User: A tyrosine stands out on a strand of the chaperone NapD from Nitrospirota. How does a nanobody approach it? Both chains are numbered sequentially.

Target: MVVASGFIETNELNDVERVADDLKARSIEVNEINNDKIVFLIERDTMAQVKSEFEPLKDIAGVKNVHLAYYSIEGADKEA

Starting nanobody: EVQLVESGGGLVQAGGSLRLSCVASGIPLRLLLVAWYRQPPGNERDWVATIAGRRTLYADSVKGRFTVSRDNAKNTLYLQMNSLEPEDTATYYCWDYINQIWGQGTLVTVSS

Structure prediction before any mutation:
Amino acid sequence: MVVASGFIETNELNDVERVADDLKARSIEVNEINNDKIVFLIERDTMAQVKSEFEPLKDIAGVKNVHLAYYSIEGADKEA
Amino acid sequence: EVQLVESGGGLVQAGGSLRLSCVASGIPLRLLLVAWYRQPPGNERDWVATIAGRRTLYADSVKGRFTVSRDNAKNTLYLQMNSLEPEDTATYYCWDYINQIWGQGTLVTVSS
Repeated sequence: MVVASGFIETNELNDVERVADDLKARSIEVNEINNDKIVFLIERDTMAQVKSEFEPLKDIAGVKNVHLAYYSIEGADKEA
Repeated sequence: EVQLVESGGGLVQAGGSLRLSCVASGIPLRLLLVAWYRQPPGNERDWVATIAGRRTLYADSVKGRFTVSRDNAKNTLYLQMNSLEPEDTATYYCWDYINQIWGQGTLVTVSS
């Protein structure tokens, strides 16, 4: 089980709900919304799966930045 | 306006325990992405532990000995440190990744 935690920064406050809904449609947990920032958690079986979910997030319409803060690999947790 | 204030540091013998607190003000703690870091004397700050949603993550050096938790009603993040070793001697900081805010730190000294 592999975990990646971070947040997305949107271009506008008006983008937040749509981007959060897009994350939910991708089965990505939305932990909290703080103004134009969306805290997320990706949990999958392999790092390849996590990377495949994480890397396209910057391409969602309305996303300004995607920040990876922390992650876990094979029971070893890491700072990104 | 957002502030993080650590407390609970002190002198403890090896094998002992200590609980650190980090109180957030200016914003509810649940809206932050907070972590514990530590800076051993003469060294860089190292990540220690994080709460991320329903998950808790730990550096390998502290896994099984330290527990991070939070109490949203008290706006406080905790670090329970058990089986302390001299290598755990450091100034412990809490950090909010979202607002990029450090606390002032609390010193933990573990004597052999």

Advisor: That is the target's Y70, initially touched by the binder's W47, T50 and L57. All structures and binding effects here come from prediction rather than measurement. Each design edits the incumbent, the best binder so far.

User: What comes of L to K at position 31 in CDR1, with I to L at position 98 in CDR3?

Advisor: The calculation favors this design, which becomes the incumbent. L31 lies against the target's E32 and N34; K31 instead forms a salt bridge with E32 and a hydrogen bond to the I33 backbone. L98 keeps the target's F7 and K37 and adds V39. Charge pairing and hydrophobic fit may both contribute.

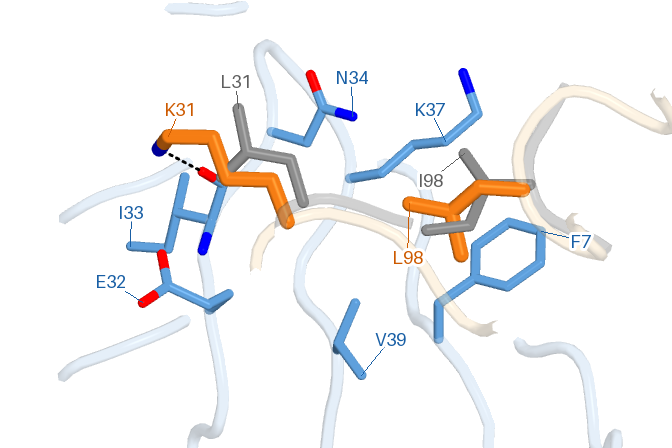
Edits at binder positions 31 and 98 near the target's E32, I33, F7 and V39, with old side chains gray, new ones orange and target residues blue. These views use one predicted model apiece and draw its polar contacts as dashes; the description keeps to bonds found in a majority of the models.

User: And L to A at position 33 in CDR1, with T to P at position 50 in CDR2?

Advisor: These are strongly disfavored, and no reliable pose emerges. L33 rests on the target's G6, and T50 on Y70. Alanine may leave a gap, while proline may distort the binder's strand.

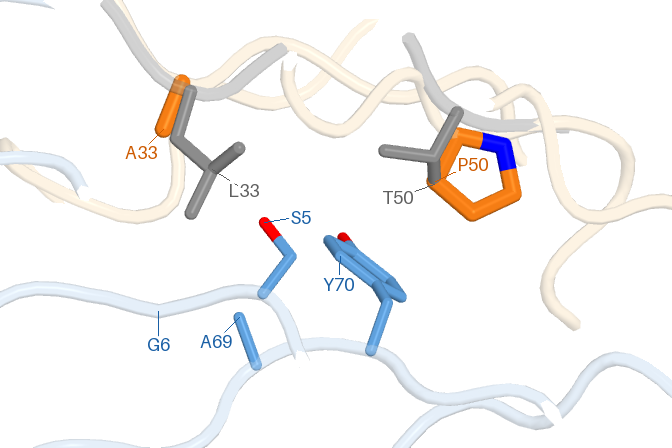
A33 and P50 overlaid on the earlier pose, near the target's G6 and Y70.

User: What about R to S at position 54 in CDR2, with L to K at position 98?

Advisor: The calculation strongly disfavors them. R54 only grazes the target's E29 and L41, while L98 sits against F7, K37 and V39. The variant has no dependable pose, but a lysine beside hydrophobic residues and another positive charge is plausibly costly.

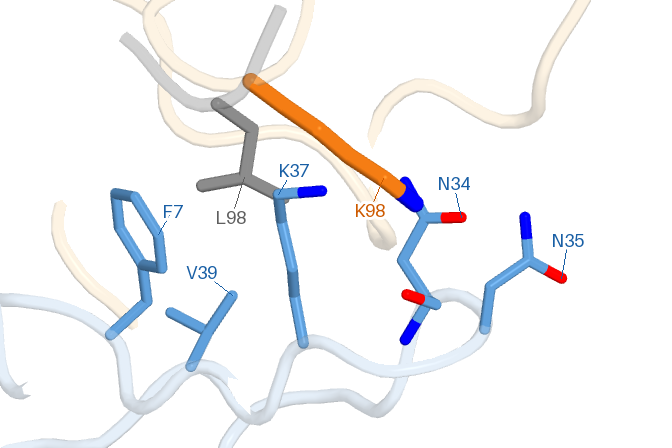
L to K at position 98, overlaid on the earlier pose beside the target's F7, K37 and V39.

User: Suppose CDR2 takes T to E at position 50 and L to I at position 57?

Advisor: That design is disfavored. E50 trades packing on the target's Y70 for a hydrogen bond to S5, and I57 keeps Y70 but exchanges D77 for V3. The binder's A35 and Y37 also lose Y70, so the new bond may not repay a looser hold on that ring.

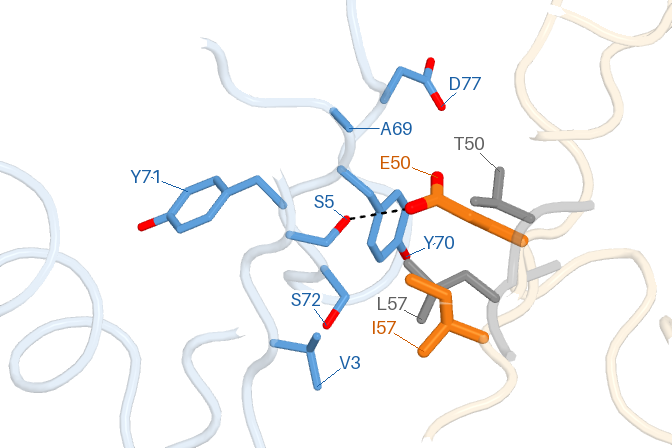
E50 and I57 among the target's V3, S5, Y70 and D77.

User: How about I to V at position 27 and A to I at position 35, both in CDR1?

Advisor: The calculation disfavors the pair and leaves its placement uncertain. I27 merely brushes the target's N34, whereas A35 packs against Y70, where isoleucine may be too bulky.

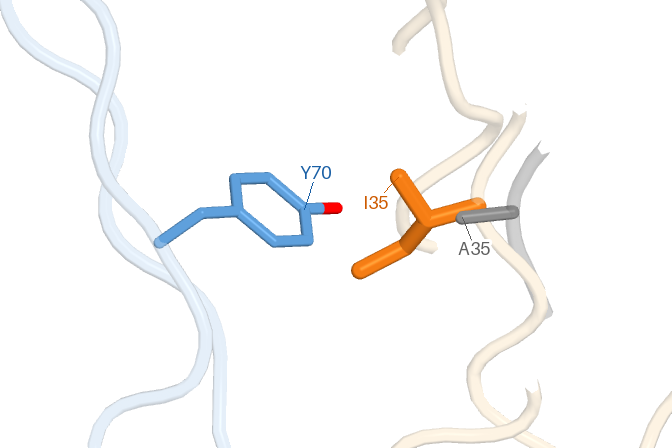
A to I at position 35, beside the target's Y70.

User: What follows from L to I at position 33 and L to Y at position 98?

Advisor: This design is heavily disfavored, with no trustworthy pose. Isoleucine branches near the backbone and may fit the target's G6 less well than leucine. Tyrosine could crowd the space L98 occupies beside the target's F7 and V39.

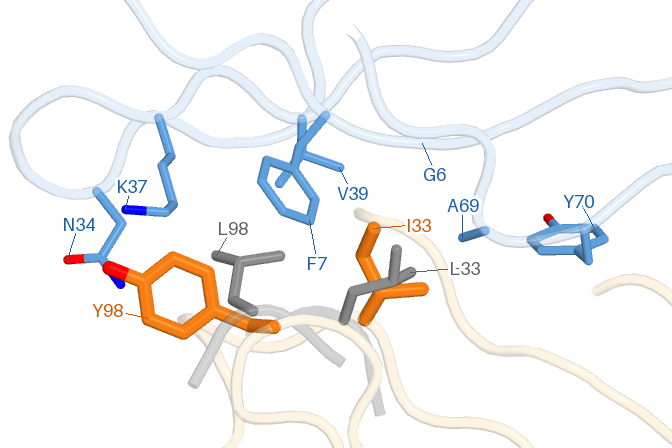
I33 and Y98 near the target's G6, F7 and V39.

User: And L to V at position 32 in CDR1, with G to P at position 53 in CDR2?

Advisor: Both together are strongly disfavored, and docking is unresolved. L32 and G53 only skim the target's N34 and N31, respectively, so contacts explain little. Proline may prevent a turn that glycine allows.

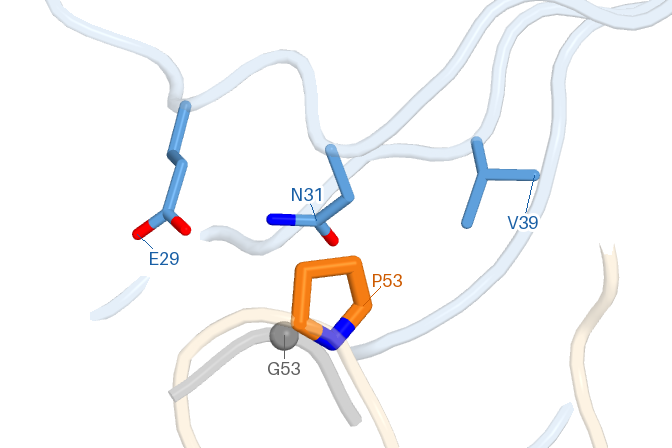
G to P at position 53, overlaid on the earlier pose near the target's E29 and N31.

User: What of A to S at position 52 and Y to H at position 58, in CDR2?

Advisor: The calculation is about indifferent, so the incumbent stays. A52 scarcely reaches the target, while S52 hydrogen-bonds to its S5 and N31, perhaps merely replacing bonds to water. H58 keeps the bond to the target's D77, which uses the binder's backbone and needs no particular side chain.

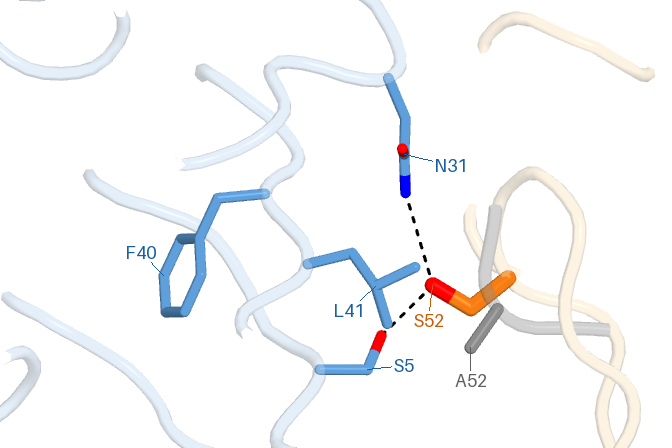
A to S at position 52, near the target's S5 and N31.

User: What if Y to H at position 58 comes with L to N at position 57?

Advisor: That combination is strongly disfavored and lacks a credible pose. Since H58 is tolerated in the previous design, suspicion falls on polar N57 replacing a leucine that packs against the target's Y70 and D77.

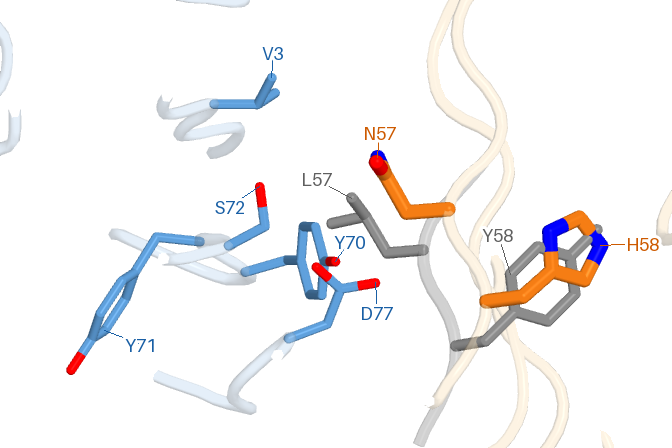
N57 and H58 near the target's Y70 and D77.

User: And L to F at position 57, with Y to M at position 97 in CDR3?

Advisor: The calculation heavily disfavors this, finding no firm placement. Phenylalanine may not fit leucine's space by the target's Y70. Methionine removes a tyrosine that packs on the target's F7, A69 and Y70 and hydrogen-bonds to the L68 backbone.

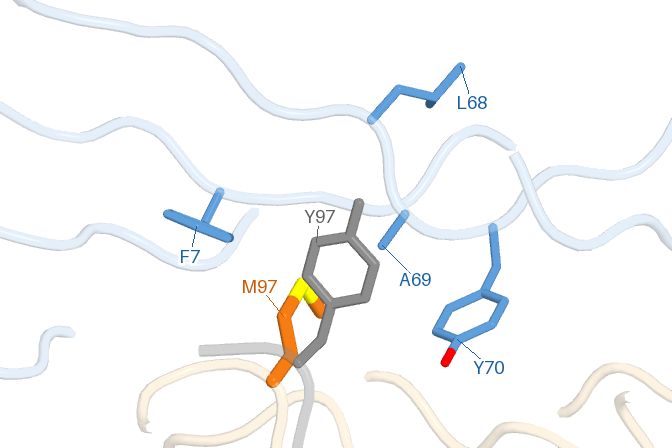
Y to M at position 97, overlaid on the earlier pose by the target's F7, L68, A69 and Y70.

User: How does I to L at position 27 fare with L to I at position 33?

Advisor: It is strongly disfavored, without a convincing pose. I27 hardly meets the target, and both designs containing I33 fare badly, suggesting that isoleucine's shape suits the surface at the target's G6 poorly.

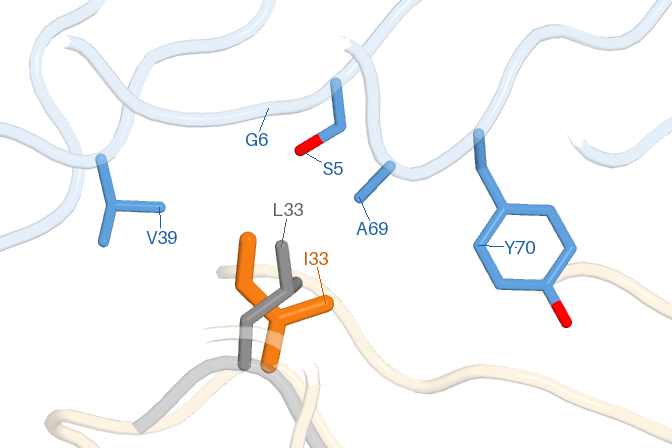
L to I at position 33, near the target's G6, V39 and Y70.

User: What about I to S at position 27 with L to F at position 33?

Advisor: The calculation strongly favors this design, making it the incumbent. Where L33 packs only on the target's G6, F33 spreads across S5, G6, F7, V39, A69 and Y70. Glycine has no side chain, which presumably leaves room for a flat ring. S27 makes no lasting contact, so F33 is the likelier cause, though the edits are not separated.

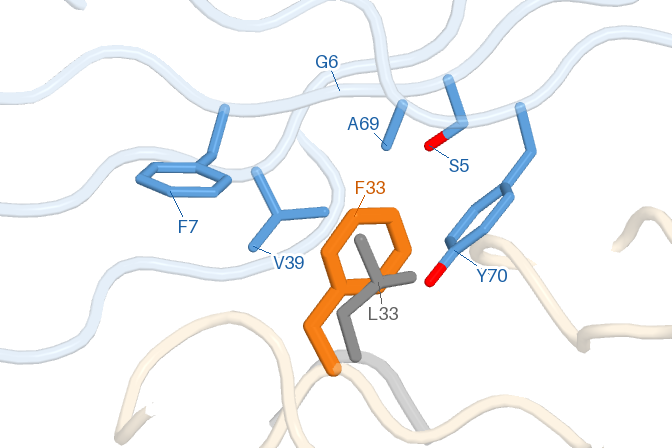
L to F at position 33, among the target's S5, G6, F7, V39, A69 and Y70.

User: And F to M at position 33, with T to Y at position 56 in CDR2?

Advisor: These edits are disfavored. M33 retains the target's G6, F7, V39 and Y70 but loses S5 and A69, and the binder's Y37 lets go of Y70. Y56 only grazes the target's D77, where T56 has no steady contact. A flexible chain seems to fill the hollow less well than a ring.

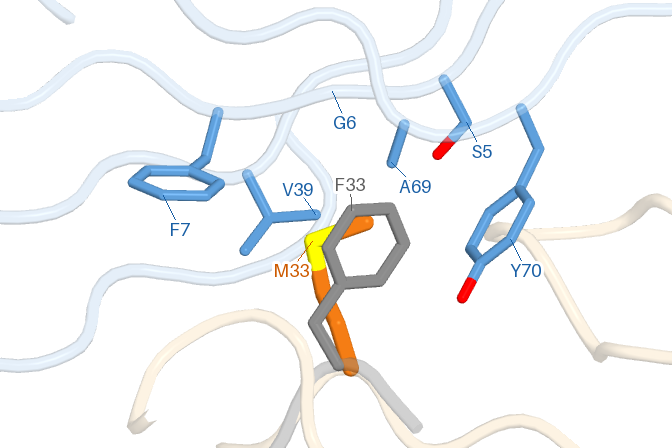
F to M at position 33, near the target's S5, G6, A69 and Y70.

User: What happens with L to I at position 57 and Y to F at position 97?

Advisor: The calculation disfavors them. I57 keeps leucine's partners on the target, V3, Y70, Y71 and S72, while F97 keeps F7 and A69 and adds Y70. The contacts do not explain the decline; altered branching or the missing hydroxyl might.

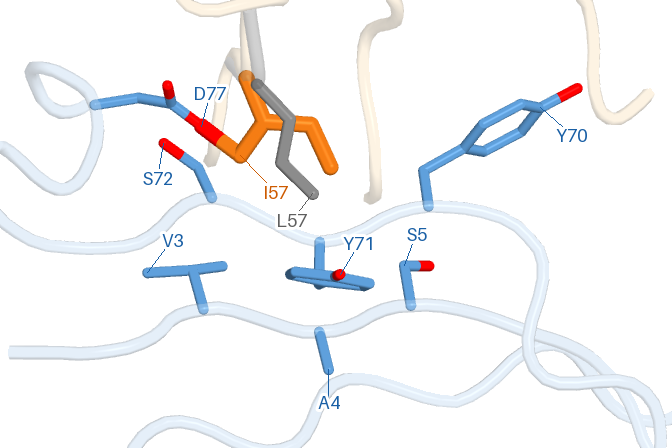
L to I at position 57, beside the target's V3, Y70, Y71 and S72.

User: Consider A to V at position 35 with Y to S at position 97.

Advisor: This design is strongly disfavored, and its pose is unreliable. Valine may crowd the target's Y70 where A35 fits, and serine is probably too short to replace Y97 against the target's F7 and A69.

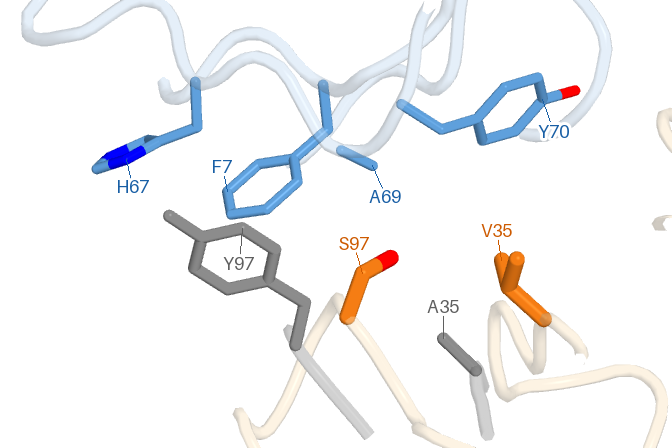
V35 and S97 near the target's F7, A69 and Y70.

User: What about A to V at position 52 and R to Y at position 55, in CDR2?

Advisor: The pair is favored by the calculation and becomes the incumbent. V52 turns alanine's faint touches into packing on the target's S5, L41 and Y70. Y55 keeps arginine's packing on V3 and L41, replacing its salt bridge to E43 with a hydrogen bond and packing. Better coverage around the target's hydrophobic L41 may explain the gain, with credit unresolved between the edits.

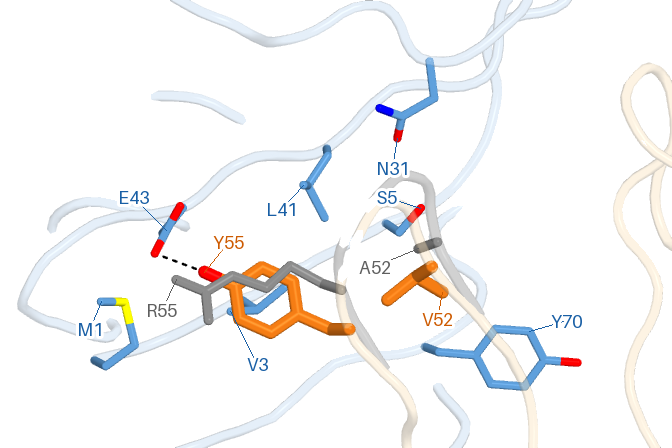
V52 and Y55 near the target's V3, S5, L41, E43 and Y70.

User: And R to N at position 54, with L to N at position 57?

Advisor: The calculation strongly disfavors that. N54 loses arginine's salt bridges to the target's E29 and E43. N57 keeps Y70 but gives up Y71, S72 and D77, and the binder's A35, Y37 and W47 lose Y70. Both charge pairing and packing appear to suffer.

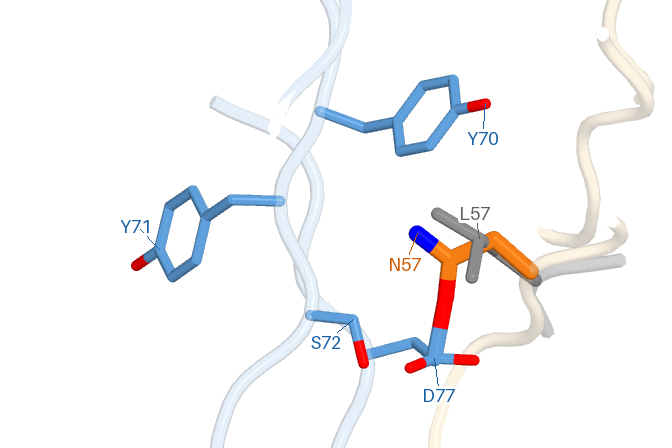
L to N at position 57, by the target's Y70, Y71, S72 and D77.

User: How about S to E at position 27 and R to S at position 30, in CDR1?

Advisor: They are neither favored nor disfavored to any clear degree, and the incumbent stands. E27 turns a glancing contact with the target's N34 into a hydrogen bond, while S30, like R30, only brushes E32. This edge of the interface seems tolerant.

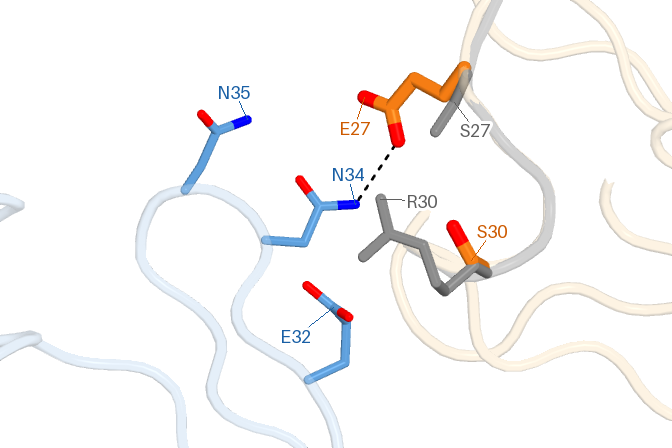
E27 and S30 near the target's E32 and N34.

User: What about L to N at position 57 with Y to K at position 97?

Advisor: The design is heavily disfavored. Of leucine's target partners, N57 keeps only D77. K97 still reaches F7 and A69 but misses Y70, as do the binder's A35 and V52. Polar replacements again seem to loosen the packing around that tyrosine.

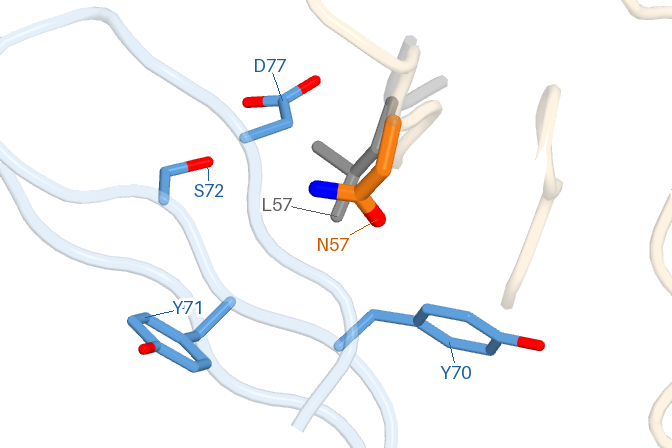
L to N at position 57, near the target's Y70 and D77.

User: Which design comes out best overall?

Advisor: The incumbent carrying S27, K31, F33, V52, Y55 and L98 is strongly favored over the start, with a confidently predicted interface.

Its sequence: EVQLVESGGGLVQAGGSLRLSCVASGSPLRKLFVAWYRQPPGNERDWVATIVGRYTLYADSVKGRFTVSRDNAKNTLYLQMNSLEPEDTATYYCWDYLNQIWGQGTLVTVSS

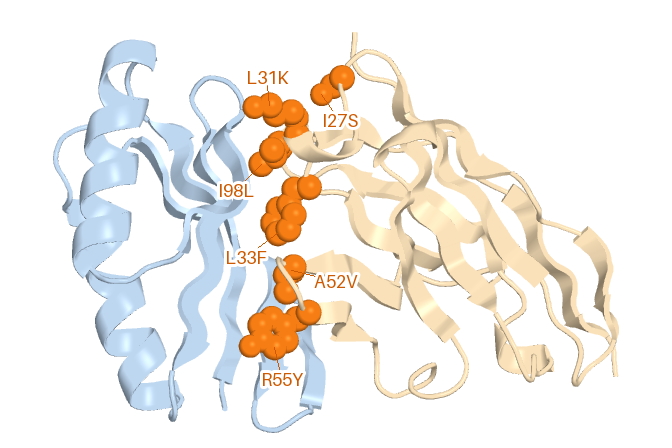
The whole final complex, target pale blue and binder pale orange, with side chains changed from the start as orange spheres.

User: What does this target want from a binder?

Advisor: The predictions favor close packing around the target's Y70, supplied by the binder's F33, small A35, T50, V52, L57 and Y97, with framework Y37 and W47. They prefer a flat ring at position 33 over the target's G6, and leucine at 98 beside its F7 and V39.

Around that core, they favor partners for the target's acids: K31 for E32, R54 for E29 and E43, Y55 for E43, and framework K63 for D77. Binder positions 27, 30 and 58 look more permissive.

Because edits come in pairs, individual blame is inferred. The predictions argue against prolines at binder positions 50 and 53, extra bulk at 35, smaller or branched side chains at 33, lysine or tyrosine at 98, and replacing R54, L57 or Y97. Added hydrogen bonds alone bring no evident gain in predicted binding.